Antibody variants against a BetR domain protein

The starting design is an antibody Fv whose loops sit against a mostly helical surface of a BetR domain protein from Lactobacillales.

Target: MDGRLLKAKIVIKGMKIEEFLTKANEYGKLDRSKYYRVLRGEDEFDRSEILTISKTLDLSDNEMLDIFFKQEVS

Starting design: VH: QVQLQESGPGLVKPSQTLSLTCSFSGFSYFSVLGSIGWIRQPSGKGLEWLAHIIGLMPTNYNPSLKSRLTISKDTSKNQVSLKITSVTAADTAVYFCARDDFKNFGYDSWGQGTLVTVSS VL: DIQMTQSTSSLSASVGDRVTITCRASQSVGKFLNWYQQKPGKAVKLLIYWASSLQSGVPSRFSGSGSGTDYTLTISSLQQEDFATYFCQQTNLNVLTFGQGTKLEIK

The two are predicted to dock like this:
């Protein structure tokens, strides 16, 4: 999971993190502490959370692949 | 278009292993969040979800049956297989495979089903 | 596991009736709730996903509502072709579960 791309996409959509989390919870369940644990590399999003984020940000298939399933280049 | 077809043995003796194959076309099963699942229905009864295989995520099994189930894929043949070990009469059912895509997490395409009877 | 309960196993109704079928989850499933229609000899058909979104090709007389643990499927004016068995399904976790089904029969 590429947290930099996820945060960049949130910014591109004109949202702050708290606004994003509020909107995500209108589609499904995305716990604030889970979100930050995943970004710190301490947890992973499950299938329903990936779908919730993707709906909230209106991600394309390629954007979902790049954010959630591609390895980050260091 | 999306098409799925189940094939199975028809008749299996108790204690044997039941093997099922789902052959599919019209979609790439390498899709990230899309899945192929197995569902069964005993005669006159409801639908029971058994397992699914997802493109880039771990497989999941019905916990009540997990010790007896194995789902696997053969991407070169566009096939997904399910095995059920140590079958009994309770495993007699119509077996369906179905596809969901990532957009709705719903099984939007189903096979017609294949009847498997467990009988001595 | 999340258990899905459809408290009514069968329901009799007439063409033109408004019909409501209920489904209860043992814990919250949010919008991750689907409805399916099954007729003998036909493939199972997805009707409603995301609790209330109508699947393409499904007549507008079908609607879904609810959130949390209590969900309904409504048919606003029952047609002859709507006599079938209806299942709810939760997809909120990695393990999926169906309700036991509600058979809708002609009165």
């Amino acid at each position: 999971m590429d947290g930099r791309l996820l945060k960049a996409k949130i910014v591109i959509k004109g949202m702050k993190i708290e606004e994003f989390l509020t909107k995500a919870n209108e589609y499904g369940k995305l716990d604030r502490s889970k979100y930050y644990r995943v970004l710190r590399g301490e947890d992973e999003f499950d299938r329903s959370e990936i779908l919730t984020i993707s709906k909230t940000l209106d991600l394309s298939d390629n954007e979902m692949l790049d954010i959630f399933f591609k390895q980050e280049v260091s | 278009q999306v098409q799925l077809q189940e094939s199975g043995p028809g008749l299996v003796k108790p204690s044997q292993t039941l093997s099922l194959t789902c052959s599919f076309s019209g979609f790439s099963y390498f899709s990230v969040l899309g899945s192929i699942g197995w569902i069964r229905q005993p005669s006159g009864k409801g639908l029971e979800w058994l397992a699914h295989i997802i493109g880039l995520m771990p497989t999941n099994y019905n916990p009540s049956l997990k010790s007896r189930l194995t789902i696997s894929k053969d991407t070169s043949k566009n096939q997904v297989s399910l095995k059920i070990t140590s079958v009994t009469a309770a495993d007699t059912a119509v077996y369906f495979c179905a596809r969901d895509d990532f957009k709705n997490f719903g099984y939007d395409s189903w096979g017609q089903g294949t009847l498997v009877t467990v009988s001595s | 596991d999340i258990q899905m309960t459809q408290s009514t196993s069968s329901l009799s109704a007439s063409v033109g009736d408004r019909v409501t079928i209920t489904c209860r989850a043992s814990q919250s499933v949010g919008k991750f709730l689907n409805w399916y229609q099954q007729k003998p000899g036909k493939a199972v058909k997805l009707l409603i996903y995301w609790a209330s979104s109508l699947q393409s090709g499904v007549p507008s007389r079908f609607s879904g509502s609810g959130s949390g643990t209590d969900y309904t499927l409504t048919i606003s004016s029952l047609q002859q072709e709507d006599f079938a068995t209806y299942f709810c399904q939760q997809t909120n976790l990695n393990v999926l579960t169906f309700g036991q089904g509600t058979k809708l029969e002609i009165k």

All structures and binding outcomes here come from computational prediction, not measurement. Numbering is sequential along each chain, and binder residues are marked VH or VL.

VH Leu33, Leu56, Met57 and Phe102 together cover a hydrophobic patch formed by target Ile50, Met64 and Phe69. Target Arg47 pairs with VH Asp100 and lies against VH Ile54, Met57 and Phe105. VL Phe32 and Asn92 meet target Ser48, while VL Trp50 and VH Lys103 reach target Lys55.

How does the VH p.Leu56Trp candidate stack up against the starting design? It is predicted to fall behind. In CDR-H2, leucine rests on target Phe69, whereas the tryptophan candidate has no reliable pose. The double ring may be too bulky here. Only improvements are carried forward, so the start remains the working design.

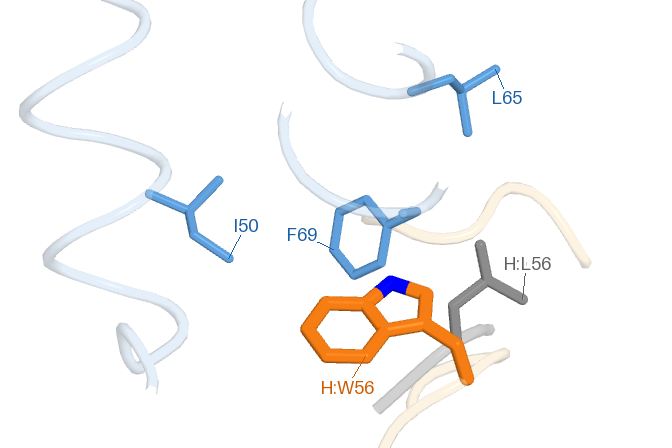
VH p.Leu56Trp overlaid on the earlier pose, with the old side chain gray, the new one orange, and target Ile50, Leu65 and Phe69 blue. These views use one predicted model apiece and draw its polar contacts as dashes; a bond that most other predictions lack is treated as absent in the text.

VH p.Asp100Glu would impair recognition of the target: true? True, according to the prediction. This CDR-H3 aspartate forms a salt bridge with target Arg47, and with glutamate the complex cannot be placed confidently. Since the charge is unchanged, side-chain length probably matters.

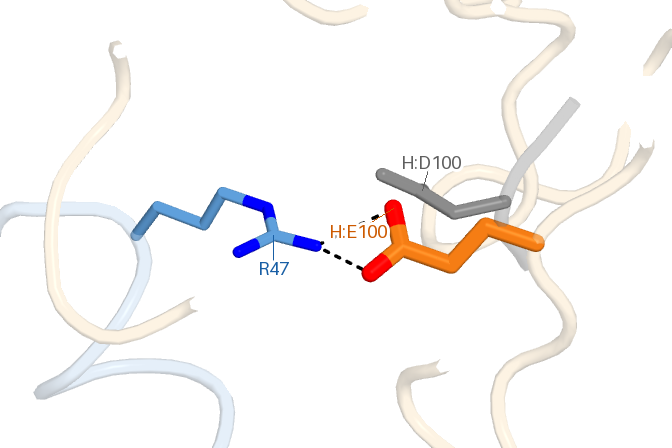
VH p.Asp100Glu beside target Arg47.

Will the target be bound less tightly after VH p.Ser35Gly? No, about equally tightly in the model. The CDR-H1 serine only grazes target Arg47, and glycine makes no consistent contact, so the hydroxyl seems to add little. The working design keeps serine.

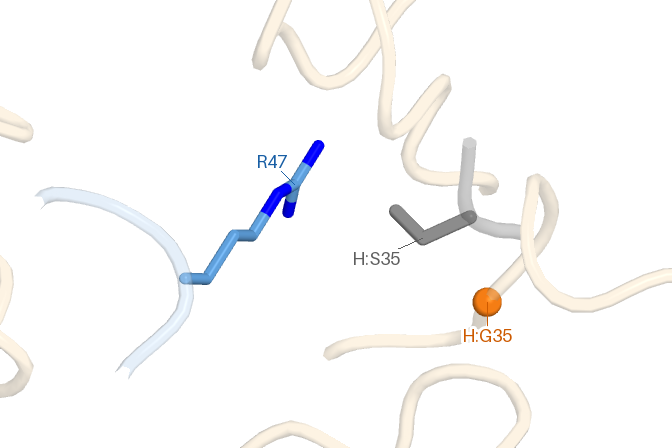
VH p.Ser35Gly with target Arg47.

Does VH p.Leu33Phe impair binding? Yes, predicted binding suffers. Leucine in CDR-H1 lies against target Met64 and Phe69, but phenylalanine yields no dependable pose. A hydrophobic patch can be selective about shape, and a flat, larger ring may fit poorly.

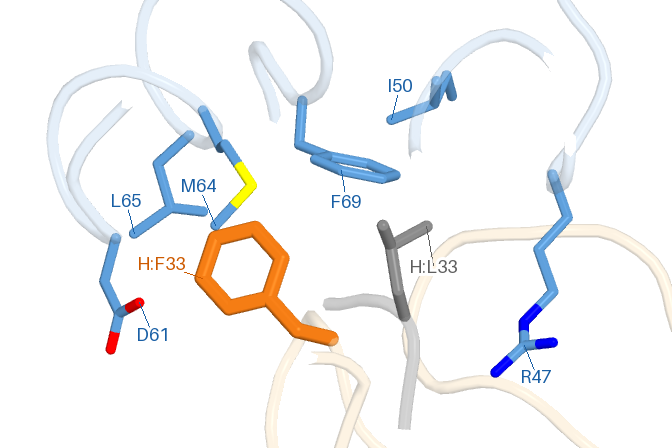
VH p.Leu33Phe among target Arg47, Ile50, Asp61, Met64, Leu65 and Phe69.

Does the VH p.Asp100Arg candidate gain or lose affinity? It loses predicted affinity. The acid that pairs with target Arg47 is gone, and no convincing pose emerges. Two positive side chains facing each other would plausibly repel.

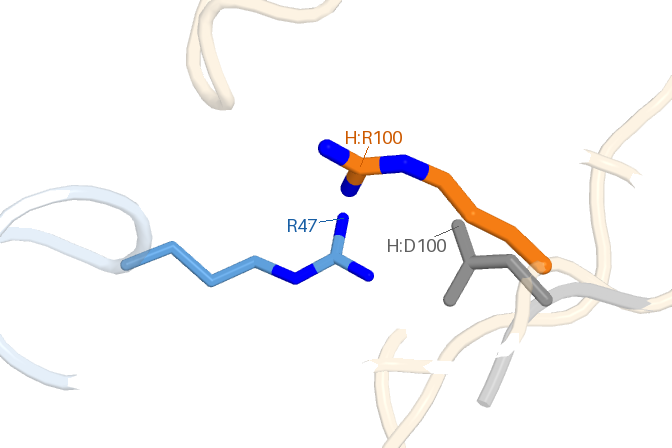
VH p.Asp100Arg overlaid on the earlier pose, near target Arg47.

What does VH p.Ser35Lys do to binding? It weakens computed binding. Serine skims target Arg47, while lysine leaves the arrangement unresolved. As glycine is tolerated, the likely trouble is added bulk or positive charge beside the arginine.

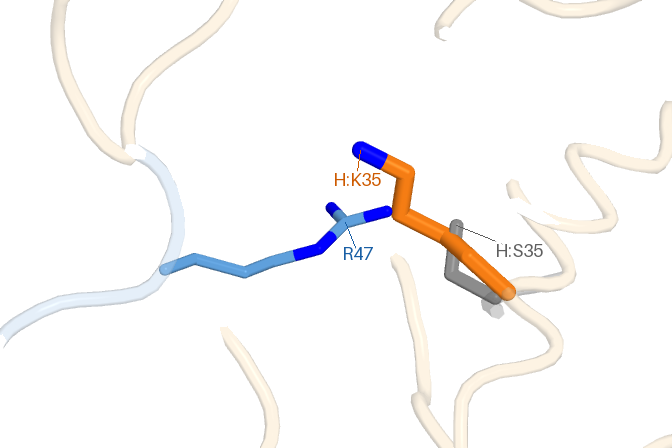
VH p.Ser35Lys overlaid on the earlier pose, near target Arg47.

How does VH p.Leu33Val compare with the working design? It trails in predicted binding. Its placement is uncertain, but the shorter valine may not reach target Met64 and Phe69 as leucine does. With larger and smaller replacements both behind, leucine appears well sized.

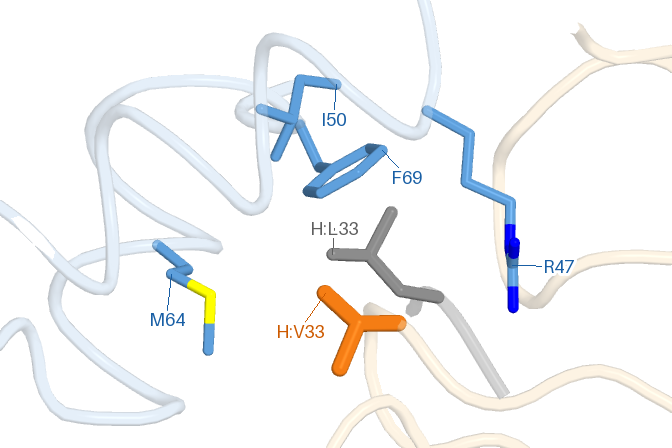
VH p.Leu33Val with target Arg47, Ile50, Met64 and Phe69.

Is it true that VL p.Phe32Tyr would impair recognition? It is, in the model. The CDR-L1 ring sits against target Gly28 and Ser48, and the tyrosine candidate cannot be positioned reliably. Glycine lets a ring approach the backbone closely, perhaps leaving no room for an added hydroxyl.

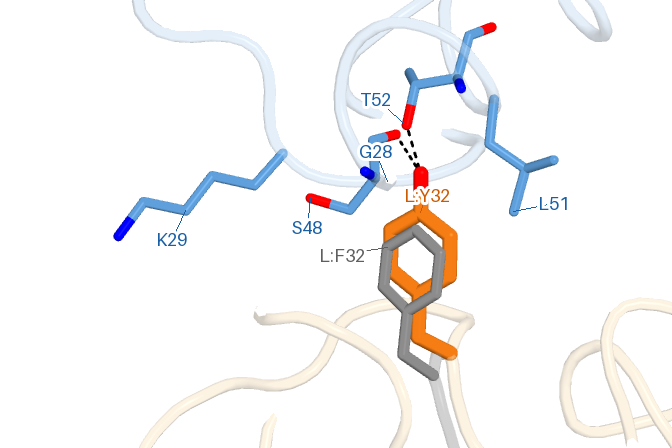
VL p.Phe32Tyr among target Gly28, Lys29, Ser48, Leu51 and Thr52.

Will the target be held less tightly after VH p.Val32Pro? No, more tightly, by prediction. This CDR-H1 valine has no consistent contact, whereas proline lies against target Met64, Leu65 and Phe69, and neighbouring VH Leu33 gains contact with target Arg47. Proline restricts the backbone and may hold the loop against the hydrophobic patch. The mutation joins the working design.

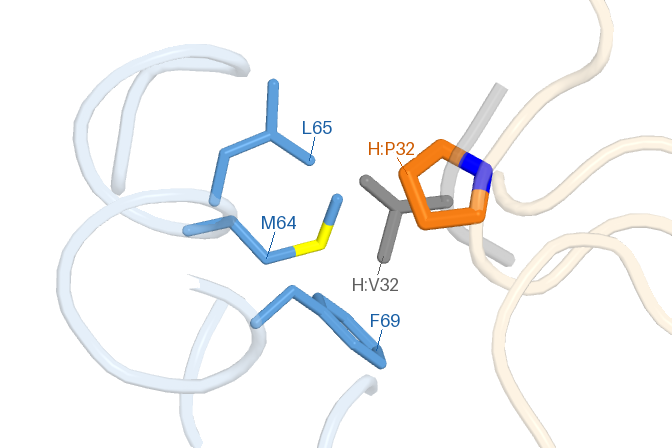
VH p.Val32Pro with target Met64, Leu65 and Phe69.

Does VL p.Asn92Tyr impair binding? No, it improves computed binding. In CDR-L3, tyrosine keeps the backbone hydrogen bond to target Ser48, adds another to target Lys29 and rests against that lysine. VL Thr91 also gains a backbone hydrogen bond to target Ser48. The ring probably suits lysine's long hydrocarbon stem and helps seat the loop. The working design takes the tyrosine.

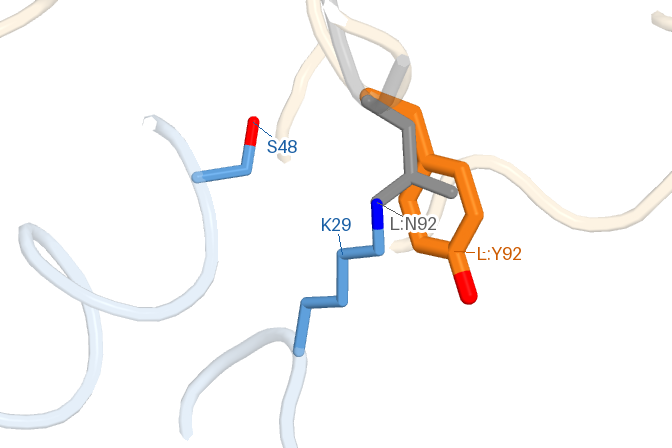
VL p.Asn92Tyr beside target Lys29 and Ser48.

Does the VH p.Met57Tyr candidate gain or lose affinity? It loses a great deal of predicted affinity. The CDR-H2 methionine touches target Asp46, Arg47, Ile50 and Phe69, of which tyrosine keeps only Arg47 and Phe69. A flexible chain likely follows this uneven surface better than a rigid ring. A new contact between VH Phe102 and target Leu51 does not compensate.

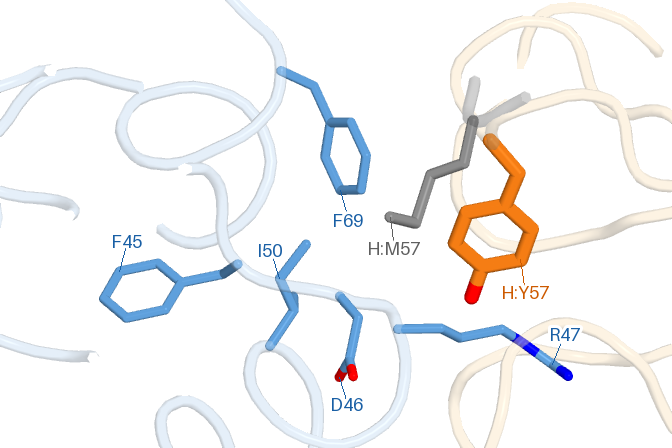
VH p.Met57Tyr among target Phe45, Asp46, Arg47, Ile50 and Phe69.

What does VL p.Leu93Ser do to binding? It strengthens modelled binding. Both side chains merely brush target Lys29, so the contacts do not explain the gain. A small polar residue may simply suit this part of CDR-L3 better. Serine is carried forward.

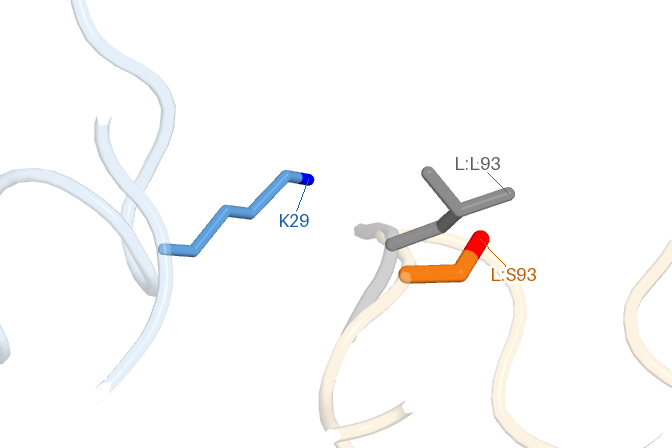
VL p.Leu93Ser beside target Lys29.

Where does VH p.Asp100His stand against the working design? Far behind it in predicted binding. Aspartate's salt bridge to target Arg47 is given up, and no trustworthy pose results. Bulkier and mostly neutral, histidine probably supplies neither the charge nor the fit.

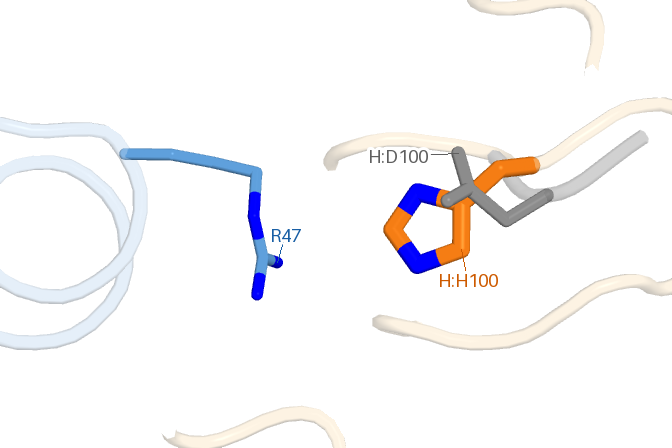
VH p.Asp100His beside target Arg47.

VH p.Ile54Tyr would impair recognition: true? True, and the predicted loss is large. In the working design, this CDR-H2 isoleucine now only grazes target Arg47. Tyrosine lies against that arginine and hydrogen bonds to it, but VH Leu33 loses both its packing and its backbone hydrogen bond there, and VH Pro32 loses target Met64. The ring appears to make its contacts by displacing CDR-H1.

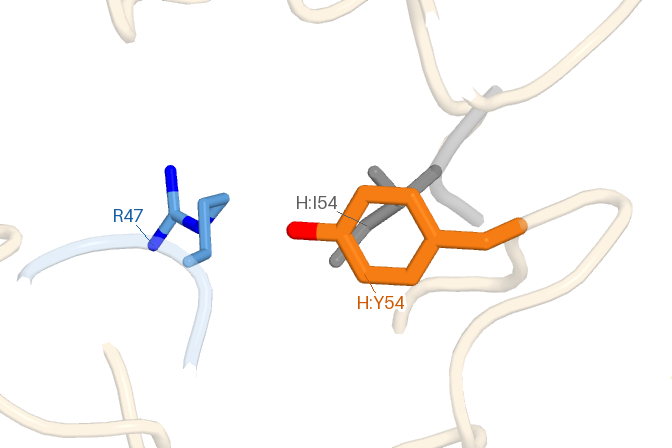
VH p.Ile54Tyr with target Arg47.

Will the target be bound less tightly after VH p.Pro32Val? Yes, this reversal is expected to loosen binding. Valine now touches target Met64, Leu65 and Phe69 just as proline does, so the contacts alone do not account for it. The result fits the idea that proline helps by shaping the loop.

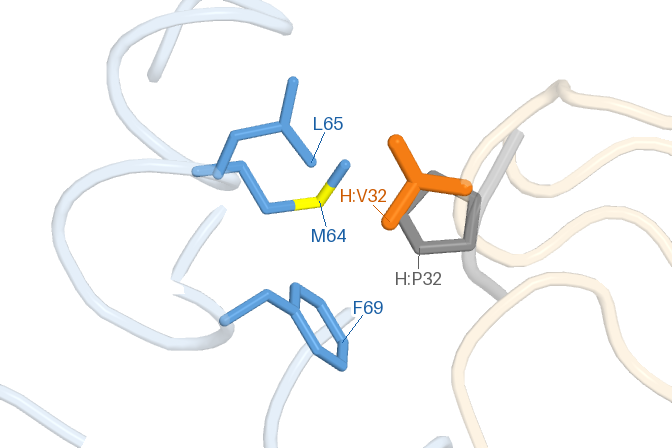
VH p.Pro32Val with target Met64, Leu65 and Phe69.

Does VH p.Phe105Lys impair binding? Yes, computed binding is severely impaired. The CDR-H3 phenylalanine rests on target Arg47 and Leu51, while lysine finds no lasting contact, probably because a positive chain suits neither neighbour. VH Pro32 also loses target Met64. New contacts, from VH Phe102 to target Asp61 and from VH Asn104 and VL Phe32 to target Leu51, do not make up the loss.

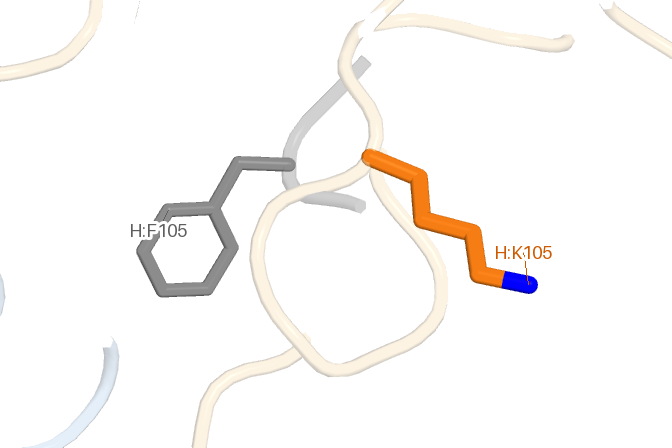
VH p.Phe105Lys with the earlier binder overlaid on the new pose, and no target residue near enough to draw.

Does the VL p.Tyr92Arg candidate gain or lose affinity? Its predicted affinity falls sharply. Arginine still touches target Lys29 and keeps the backbone hydrogen bond to target Ser48, but the one to Lys29 disappears. Like charges side by side may unsettle the loop, and renewed contact between VH Ile54 and target Arg47 does not offset the loss. Tyrosine stays.

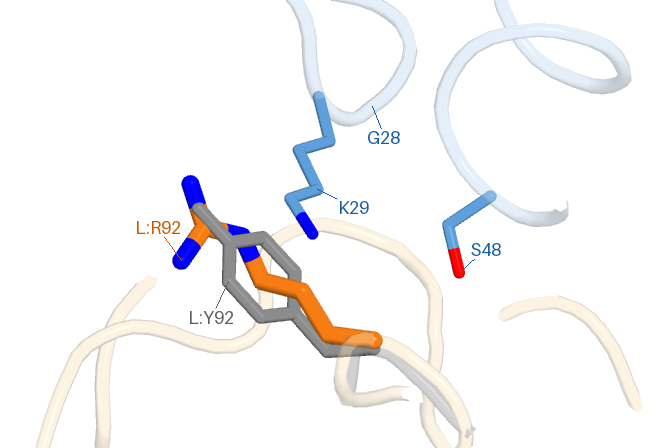
VL p.Tyr92Arg with target Gly28, Lys29 and Ser48.

The best design of the series combines VH p.Val32Pro, VL p.Asn92Tyr and VL p.Leu93Ser. Its predicted binding is far better than that of the start, with moderate confidence in the modelled interface.

Final design: VH: QVQLQESGPGLVKPSQTLSLTCSFSGFSYFSPLGSIGWIRQPSGKGLEWLAHIIGLMPTNYNPSLKSRLTISKDTSKNQVSLKITSVTAADTAVYFCARDDFKNFGYDSWGQGTLVTVSS VL: DIQMTQSTSSLSASVGDRVTITCRASQSVGKFLNWYQQKPGKAVKLLIYWASSLQSGVPSRFSGSGSGTDYTLTISSLQQEDFATYFCQQTYSNVLTFGQGTKLEIK

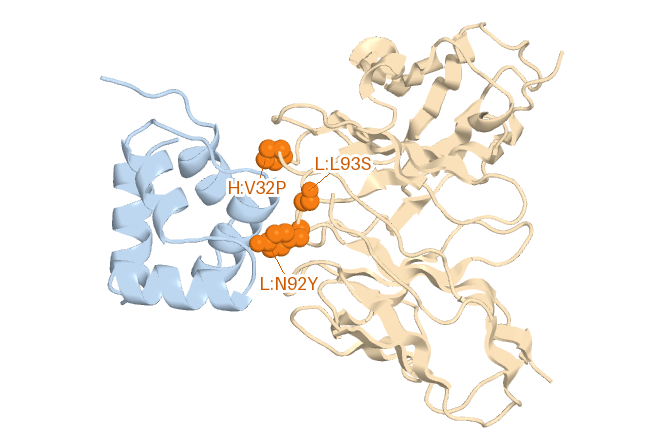
The whole final complex, with the target pale blue, the binder pale orange and side chains that differ from the start as orange spheres.

Against this target, the predictions favor a short acid, VH Asp100, paired with target Arg47, and an aromatic ring, VH Phe105, against target Arg47 and Leu51. The hydrophobic patch around target Phe69 is best served by rigid proline at VH 32, medium-sized leucines at VH 33 and 56, and flexible methionine at VH 57. Near target Gly28, Lys29 and Ser48, they favor phenylalanine at VL 32, tyrosine with its backbone hydrogen bonds at VL 92, and small, polar serine at VL 93.

The predictions disfavor positive charge near target Arg47 or Lys29, a longer acid at VH 100, a shorter side chain at VH 33, an added hydroxyl at VL 32, and aromatic replacements at VH 33, 54, 56 or 57, even where a ring makes new contacts of its own.